# A helical minibinder against a Lactobacillaceae acetyltransferase

A proline in a surface loop was the landmark of this site on a Lactobacillaceae acetyltransferase. Around its rigid ring lay a mixture of nonpolar, polar and charged side chains, which a 64-residue minibinder faced with two helices. All structures here were predicted, and every binding outcome was computed from them rather than measured.

Target sequence: MMGVELMVEREIQIRELTRQDDPLIKEIVQSVLKEYHDDLPGTAYYDPELGELSKYYAAPSRKYWVVTINDQVVGGCGVAQFDDLGTAEVQKLYLLPQTRGLGIGKRLVQLSETTARELGYSSLYIETLSNMSEALILYEHLGFVKLSHSKSGTQHNACDVWLEKKI

Starting binder: NLTKEELKALFAFVQSEEEKFDDASAVEMAKIEDDEEKAAFRKSFMKVYRTFDAMKVIIKKLEQ

Co-folded model of the target and the binder:
């Protein structure tokens, strides 16, 4: 049966987060952070809203998408207001290893940028860790520029790379 | 002249009202099923957030 398996290949869908996704997204975020040995205080691993992301992103100033492959949740990405000066932040962009090489991370960052622009923000900010090298390469490729210090307060003070893109 | 304590109290009040708006606007957004209509209402709700931002910026300038 030639070609049947190739015709039933990966169905990638990006949709808004629902309450039923909350425990899966928490598990994915924590799993990816563990993979990089970044399950540390000051990272997203201990964020108090983790596990209830649908409530956090319900407000109009925030949005979160999940990604499914063949109806299985494999990651997500969010955007939220960062400051009072027109900056939005890309938040909780985490993808399971089987998503690698599919361009999903690029699609999620671009979707976040389009959304931030539509909501009237003038820049997009990202905090991350230097050992997340694939993400860093992606962000720089998409036109983000590294900053010399964080723009944030204390929530993710273990992050050591900060990036911003004018939009 | 407003004191630093008074400015901090005003800032906290604005933040509290913004948090109440988060909850109230989320309830209204949940009533909207059409994605295009939801996007339009989200954009209109952002005008309120811009007002909260302006208030917080003014307070921060007065603290300096």
């Amino acid at each position: 049966m030639m070609g049947v398996e190739l015709m039933v290949e990966r169905e990638i869908q990006i949709r808004e987060l629902t309450r039923q996704d909350d425990p899966l997204i928490k598990e994915i975020v924590q799993s990816v952070l563990k993979e990089y040995h970044d399950d540390l205080p000051g990272t997203a691993y201990y964020d108090p809203e983790l596990g209830e992301l649908s409530k956090y992103y319900a407000a109009p100033s925030r949005k979160y998408w999940v990604v499914t492959i063949n109806d299985q949740v494999v990651g997500g990405c969010g955007v939220a207001q960062f400051d009072d000066l027109g900056t939005a932040e890309v938040q909780k962009l985490y993808l399971l290893p089987q998503t690698r090489g599919l361009g999903i991370g690029k699609r999620l960052v671009q979707l976040s940028e389009t959304t931030a622009r539509e909501l009237g923000y003038s820049s997009l900010y990202i905090e991350t860790l230097s050992n997340m090298s694939e993400a860093l390469i992606l962000y720089e490729h998409l036109g983000f520029v590294k900053l010399s210090h964080s723009k944030s307060g204390t929530q993710h003070n273990a992050c050591d790379v900060w990036l911003e893109k004018k939009i | 002249n407003l004191t630093k304590e008074e400015l901090k109290a005003l800032f906290a009040f604005v933040q509290s009202e913004e948090e109440k708006f988060d909850d109230a606007s989320a309830v209204e957004m949940a009533k909207i099923e059409d994605d295009e209509e939801k996007a339009a209402f989200r954009k209109s709700f952002m005008k309120v957030y811009r007002t909260f931002d302006a208030m917080k910026v003014i307070i921060k300038k007065l603290e300096q």

The binder's first helix lay against target Ala58, Ala59 and Pro60, while its second ran from Pro60 past target Leu119 and Tyr121 to Gln81 and Asp84. All mutations were in the binder, and each candidate was built on and compared with the parent sequence, meaning the best design up to that point.

## Candidate 1: p.Phe45His

As a result of p.Phe45His, predicted affinity increased. In the second helix, histidine rested against target Pro60 as phenylalanine had. Binder Met29 gained contact with target Ala58, and binder Arg42 exchanged some contacts, gaining a salt bridge to target Glu16. A smaller, more polar side chain may have let its neighbours settle differently. The mutation was carried forward.

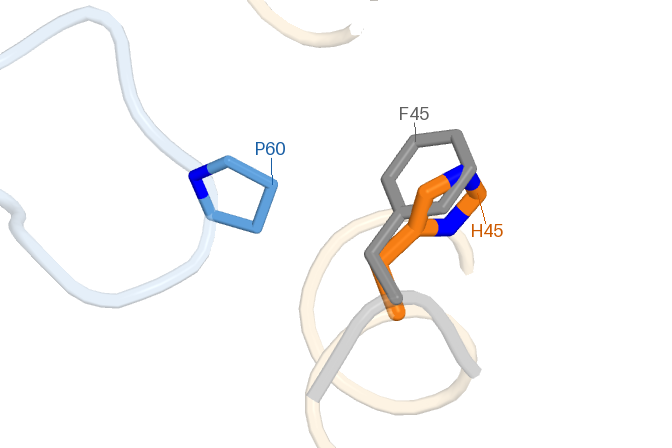
The p.Phe45His site beside target Pro60, with the old side chain gray, the new one orange and target residues blue. Dashes in these pictures mark polar contacts in a single prediction; only those that persist from model to model count as bonds in the text.

## Candidate 2: p.Asp53Asn

Predicted binding by the p.Asp53Asn variant trailed that of the parent sequence. This second-helix mutation removed a negative charge near target Asp84, but the residue traded its hydrogen bond to target Gln81 for one to the Leu119 backbone. Packing against target Ala58 and Ala59 also diminished, so the rearrangement perhaps outweighed any relief of repulsion.

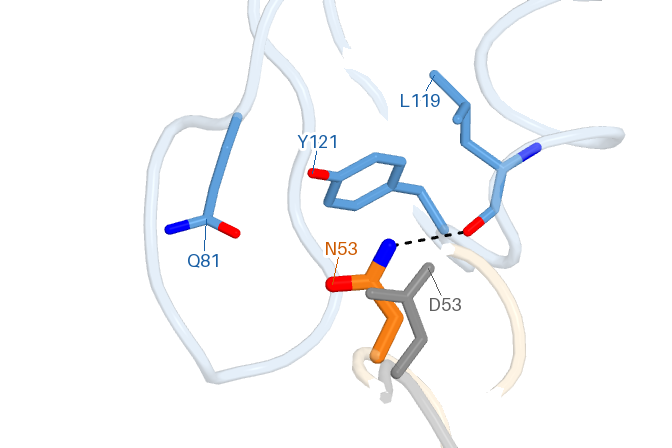
The p.Asp53Asn site with target Gln81, Leu119 and Tyr121, the old binder overlaid on the new pose.

## Candidate 3: p.Ala26Arg

Modelling of p.Ala26Arg against the target placed it far below the parent sequence. The first-helix alanine had sat against target Ala58, whereas the variant had no reliable docked position. Arginine probably needed more room than this close approach allowed.

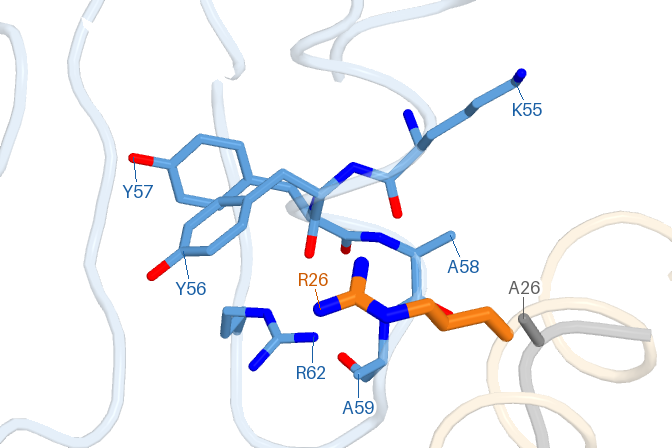
The p.Ala26Arg variant laid onto the earlier pose, near target Tyr57, Ala58 and Arg62.

## Candidate 4: p.Lys56Ala

With p.Lys56Ala in place, the binder roughly matched the parent sequence in the predictions. Late in the second helix, alanine still touched target Asp84 but lost lysine's salt bridge to it. Exposed ion pairs often contribute little because water competes for both charges. Lysine was retained.

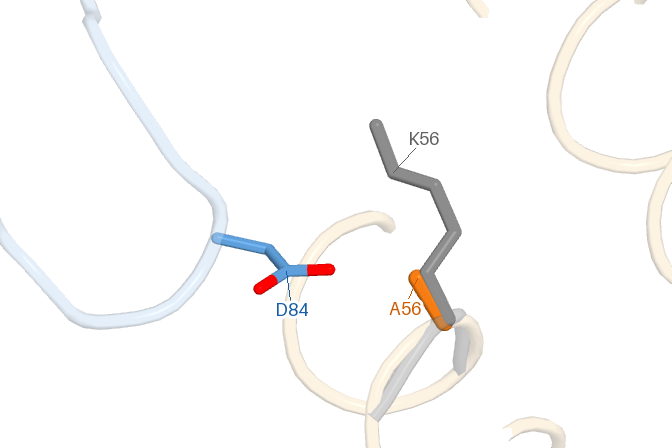
The p.Lys56Ala site beside target Asp84.

## Candidate 5: p.His45Thr

After p.His45Thr, computed affinity held about steady. Threonine preserved the contact with target Pro60, suggesting that this position did not require an aromatic ring. Histidine stayed in the parent sequence.

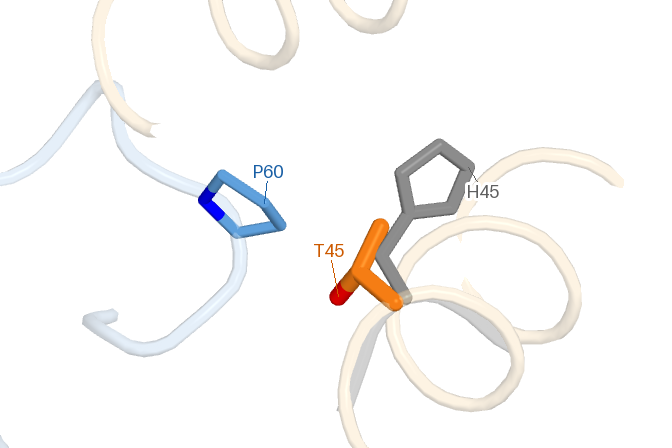
The p.His45Thr site beside target Pro60.

## Candidate 6: p.Lys43Leu

Modelled binding by the p.Lys43Leu variant fell far behind that of the parent sequence. The second-helix lysine had only grazed target Glu118 and Leu119, while leucine settled against Leu119. Losing a positive charge near the glutamate may have mattered, but the contacts did not explain so large a drop.

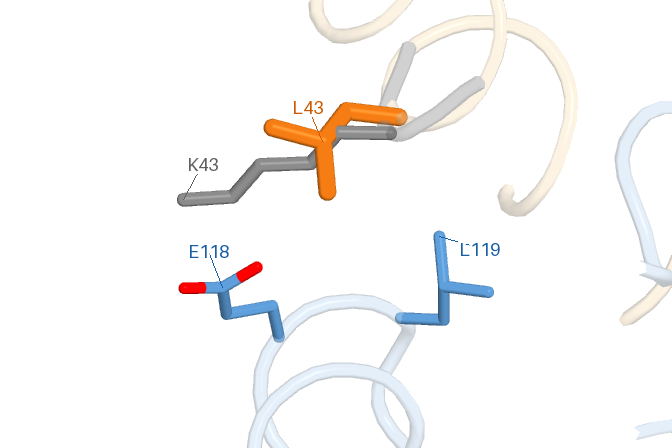
The p.Lys43Leu site with target Glu118 and Leu119.

## Candidate 7: p.Met29Leu, p.Tyr49Trp and p.Arg50Phe

The prediction for p.Met29Leu, p.Tyr49Trp and p.Arg50Phe together put them far below the parent sequence. First-helix Met29 had touched target Ala58 and Ala59. On the binder's second helix, Tyr49 had met target Pro60 and Ser61, and Arg50 had hydrogen-bonded to the target's Leu119 backbone. No dependable complex emerged. Tryptophan's bulk was a possible cause, though not an isolated one.

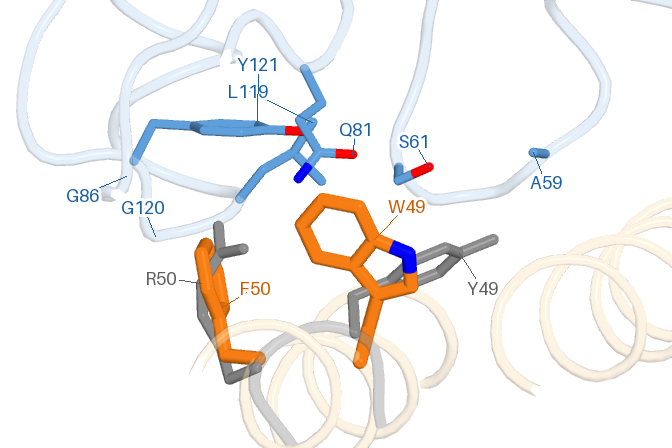
The p.Tyr49Trp and p.Arg50Phe sites near target Ser61, Gln81, Leu119 and Tyr121.

## Candidate 8: p.Asp34Ser, p.His45Val and p.Arg50Gln

With p.Asp34Ser, p.His45Val and p.Arg50Gln in place, the binder was predicted to greatly underperform the parent sequence. Binder loop position 34 made no lasting contact before or after, and valine still met target Pro60. Glutamine, however, lost arginine's hold on target Leu119 and Tyr121, making it the likeliest, though unproven, cause.

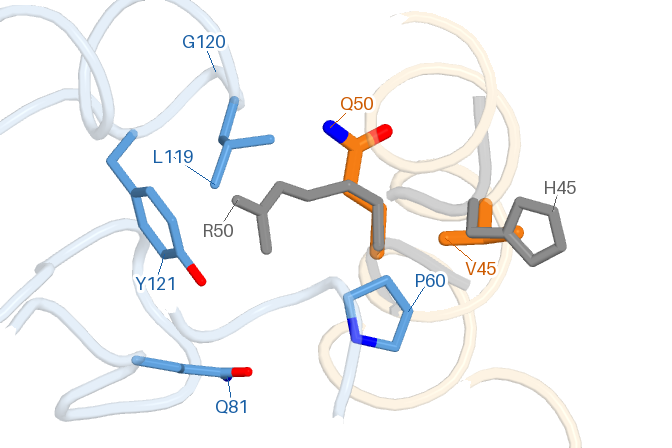
The p.Arg50Gln and p.His45Val sites with target Pro60, Leu119 and Tyr121.

## Candidate 9: p.Met46Ile

As a result of p.Met46Ile, predicted affinity decreased sharply. The second-helix methionine had nestled among target Ser61, Leu119 and Tyr121, and the variant could not be placed with confidence. Isoleucine is also hydrophobic, but its shorter, branched shape presumably could not follow methionine's flexible path.

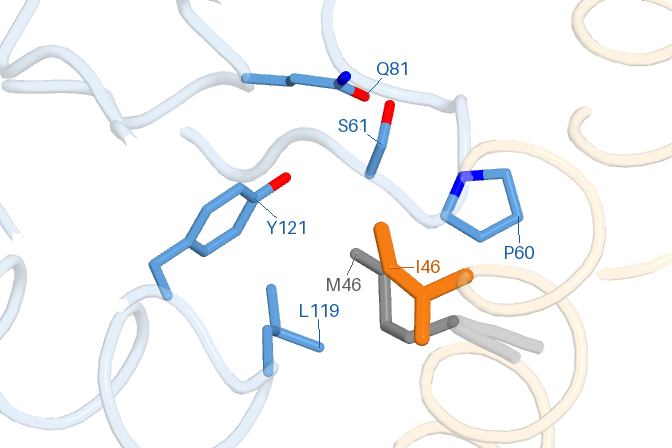
The p.Met46Ile site among target Ser61, Leu119 and Tyr121.

## Candidate 10: p.Met29Leu, p.Arg50Phe and p.Asp53Asn

Computed binding by the variant with p.Met29Leu, p.Arg50Phe and p.Asp53Asn surpassed that of the parent sequence. Binder position 29 shifted from target Ala58 and Ala59 to Pro60. Phenylalanine gave up arginine's backbone hydrogen bond and lay against target Gly120 and Tyr121. Asparagine this time kept the bond to target Gln81 while removing the like charge beside Asp84, which binder Val57 now touched.

All three were carried forward, with no single one earning the credit. Each had appeared in a poorer candidate, so their effects evidently depended on context.

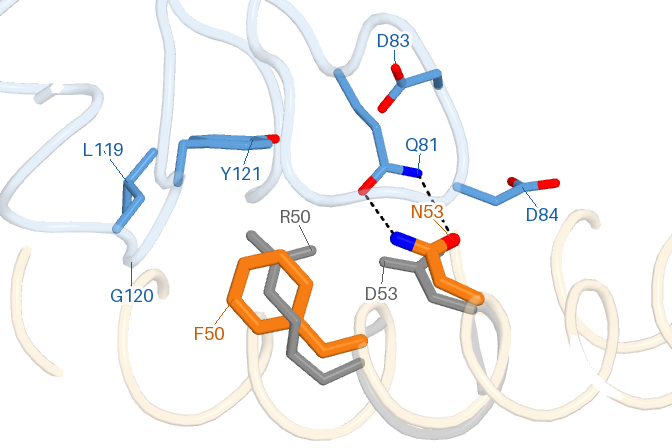
The p.Arg50Phe and p.Asp53Asn sites with target Gln81, Asp84, Gly120 and Tyr121.

## Candidate 11: p.Arg42Tyr

Modelling placed p.Arg42Tyr far below the parent sequence. From the second helix, arginine had formed a salt bridge with target Glu16, hydrogen-bonded to the Arg62 backbone and leaned on Pro60, Lys63 and Leu119. Tyrosine left the binder's position uncertain, probably because a rigid, neutral ring could not reproduce that network.

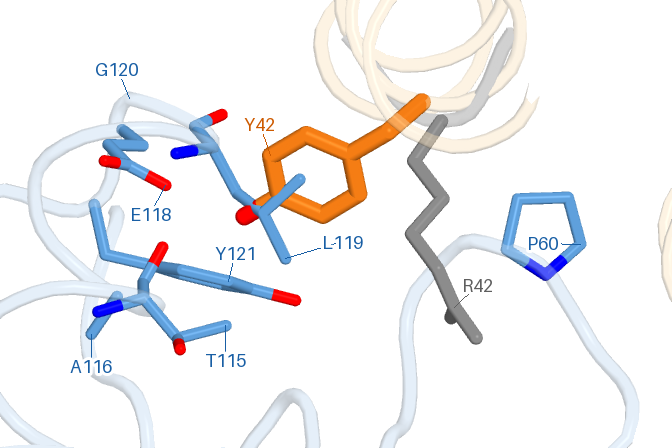
The p.Arg42Tyr variant laid onto the earlier pose, near target Pro60, Glu118 and Leu119.

## Candidate 12: p.Phe50His

With p.Phe50His in place, the modelled binder underperformed the parent sequence. Histidine kept contact with target Gly120 and added a hydrogen bond to the Leu119 backbone, but lost Tyr121. Packing against that tyrosine appeared to be worth more than the new bond.

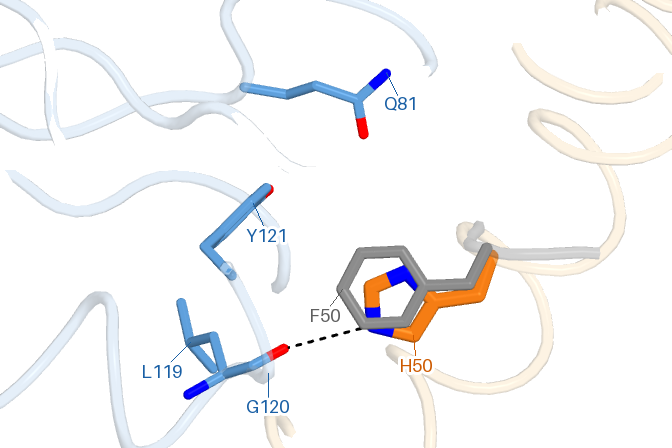
The p.Phe50His site with target Leu119, Gly120 and Tyr121.

## Candidate 13: p.Arg42Val

Following p.Arg42Val, expected affinity dropped steeply, and no trustworthy bound arrangement was found. Short, nonpolar valine presumably could neither span the gap to the target's Arg62 backbone nor replace arginine's hydrogen bonding there.

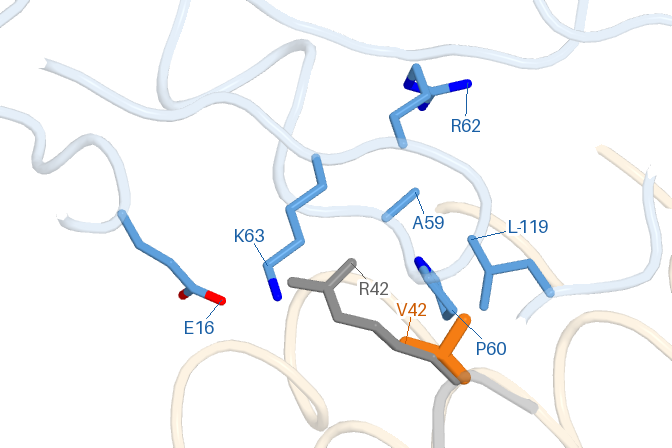
The p.Arg42Val variant laid onto the earlier pose, near target Glu16, Pro60, Arg62 and Lys63.

## Candidate 14: p.Glu18Gln

Predicted binding by the p.Glu18Gln variant exceeded that of the parent sequence. Both versions of this first-helix residue merely brushed target Gln81. Nearby, however, binder Asp22 gained hydrogen bonds to the backbone and side chain of target Ser61 and contact with Ala59, so removing the charge may have helped indirectly. The gain came even though binder Lys38 and Arg42 lost their salt bridges to target Glu16. The mutation was carried forward.

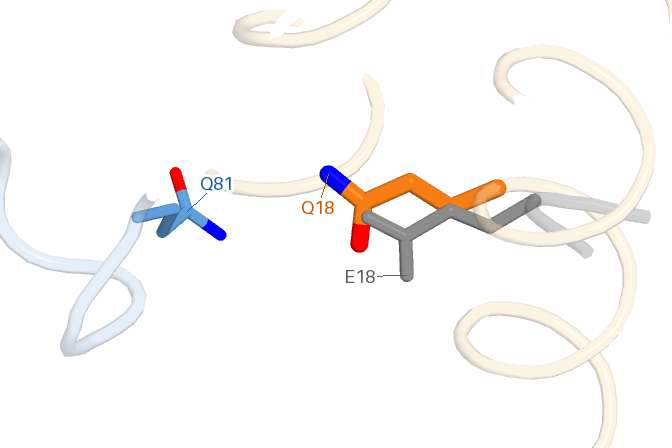
The p.Glu18Gln site beside target Gln81.

## Candidate 15: p.Glu36Lys, p.Arg42Tyr and p.Phe50His

Computation ranked the combination of p.Glu36Lys, p.Arg42Tyr and p.Phe50His far below the parent sequence, with no convincing complex. Binder Glu36, in the second helix, had made no stable contact. The other mutations replaced residues holding the target's Pro60 loop and Tyr121, and each had been harmful alone, so they plausibly explained the result.

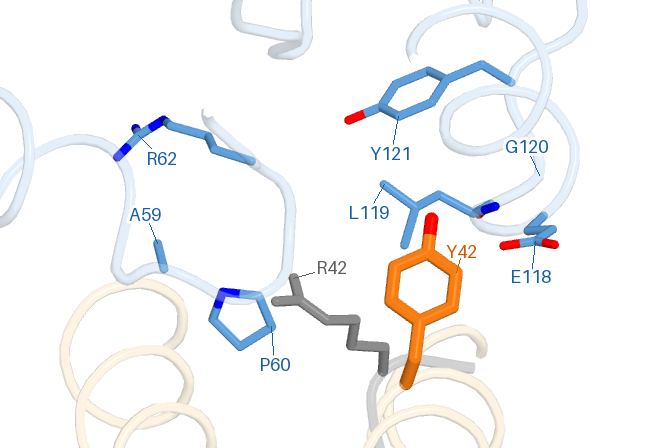
The p.Arg42Tyr site near target Pro60, Arg62 and Leu119, with the variant laid onto the earlier pose.

## Candidate 16: p.Arg42Leu, p.Lys43His and p.Phe50Tyr

Carrying p.Arg42Leu, p.Lys43His and p.Phe50Tyr, the binder was predicted to fare far worse than the parent sequence, and its placement was unresolved. Binder Lys43 had lacked a consistent partner, and Phe50 had covered target Gly120 and Tyr121. Leucine could not supply arginine's hydrogen bonds to the target backbone at Pro60 and Arg62, a likely cause, although the other mutations may have contributed.

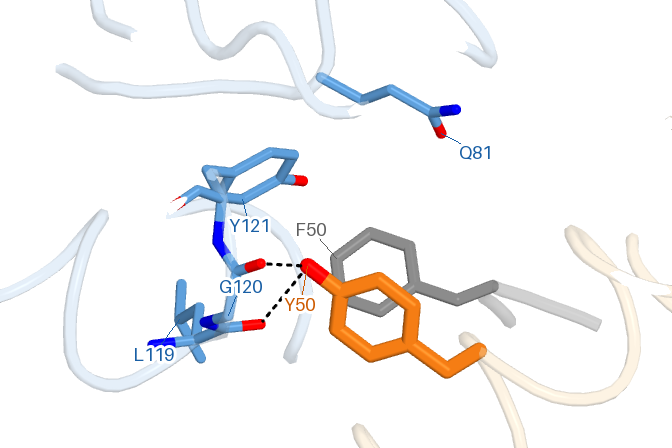
The p.Phe50Tyr site with target Leu119, Gly120 and Tyr121.

## Candidate 17: p.Phe41Tyr, p.Tyr49Ile and p.Asn53Glu

As a result of p.Phe41Tyr, p.Tyr49Ile and p.Asn53Glu, all in the second helix, predicted affinity decreased. Binder position 41 made fuller contact with target Pro60, but isoleucine lost tyrosine's packing against target Ser61 and scarcely reached Gln81. Glutamate kept the hydrogen bond to Gln81 while returning a negative charge beside target Asp84. Either lost packing or repulsion could have been responsible.

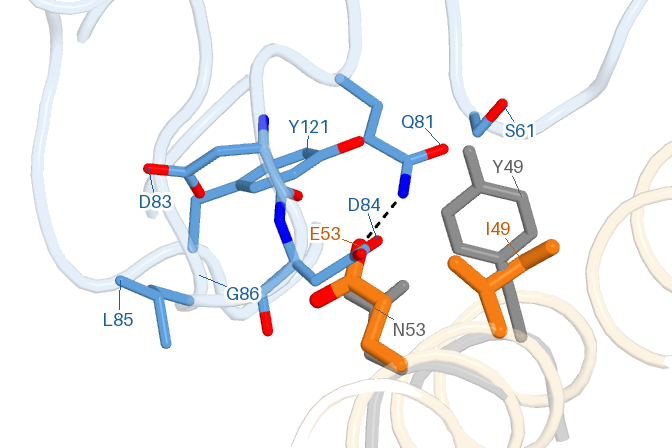
The p.Asn53Glu and p.Tyr49Ile sites with target Ser61, Gln81 and Asp84.

## Candidate 18: p.Val57Ile

Modelled binding by the p.Val57Ile variant resembled that of the parent sequence. Near the end of the second helix, isoleucine kept valine's contact with target Asp84 and also reached Leu85. Extra packing at this edge apparently added little, and valine was retained.

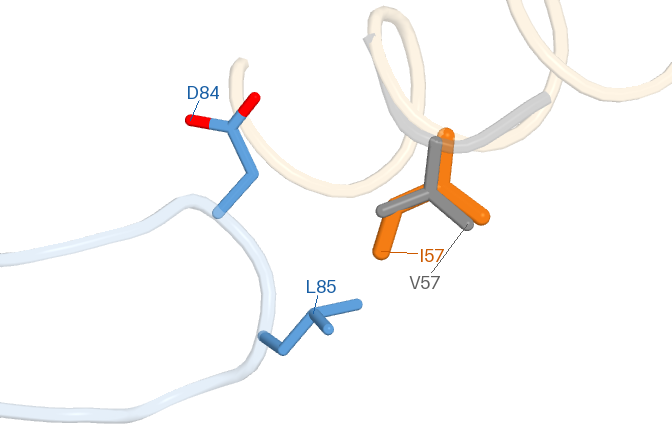
The p.Val57Ile site with target Asp84 and Leu85.

## The resulting design

Candidate 14 was the best overall, with predicted binding far better than that of the starting binder. It carried p.Glu18Gln, p.Met29Leu, p.Phe45His, p.Arg50Phe and p.Asp53Asn.

Final binder: NLTKEELKALFAFVQSEQEKFDDASAVELAKIEDDEEKAAFRKSHMKVYFTFNAMKVIIKKLEQ

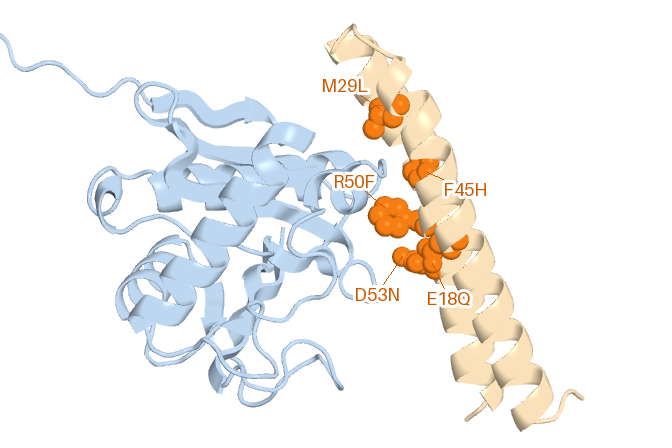
The whole final complex, with the target pale blue, the binder pale orange and side chains that differ from the start as orange spheres.

## What this target wanted from a binder

The predictions favored a binder that surrounded the target's Pro60 loop and covered the neighbouring Leu119 to Tyr121 patch. The clearest preferences in the binder were arginine at 42 to hydrogen-bond with the loop backbone, flexible methionine at 46, and small alanine at 26 opposite target Ala58. Phenylalanine suited position 50 in the company of binder Leu29 and Asn53, while histidine or threonine served at 45.

The favored design also had neutral glutamine at binder position 18, Asp22 bonded to target Ser61, and tyrosine at 49 against target Ser61 and Gln81. Asparagine at 53 was favored only in a combination where it kept its bond to target Gln81. At the binder's edge, alanine at 56 or isoleucine at 57 made little difference.

The predictions argued against replacing binder Arg42, placing a long, charged residue at 26, or using isoleucine at 46, leucine at 43 or histidine at 50. An added contact was not reliably an advantage, and preserving the fit around the target's proline loop appeared to matter more.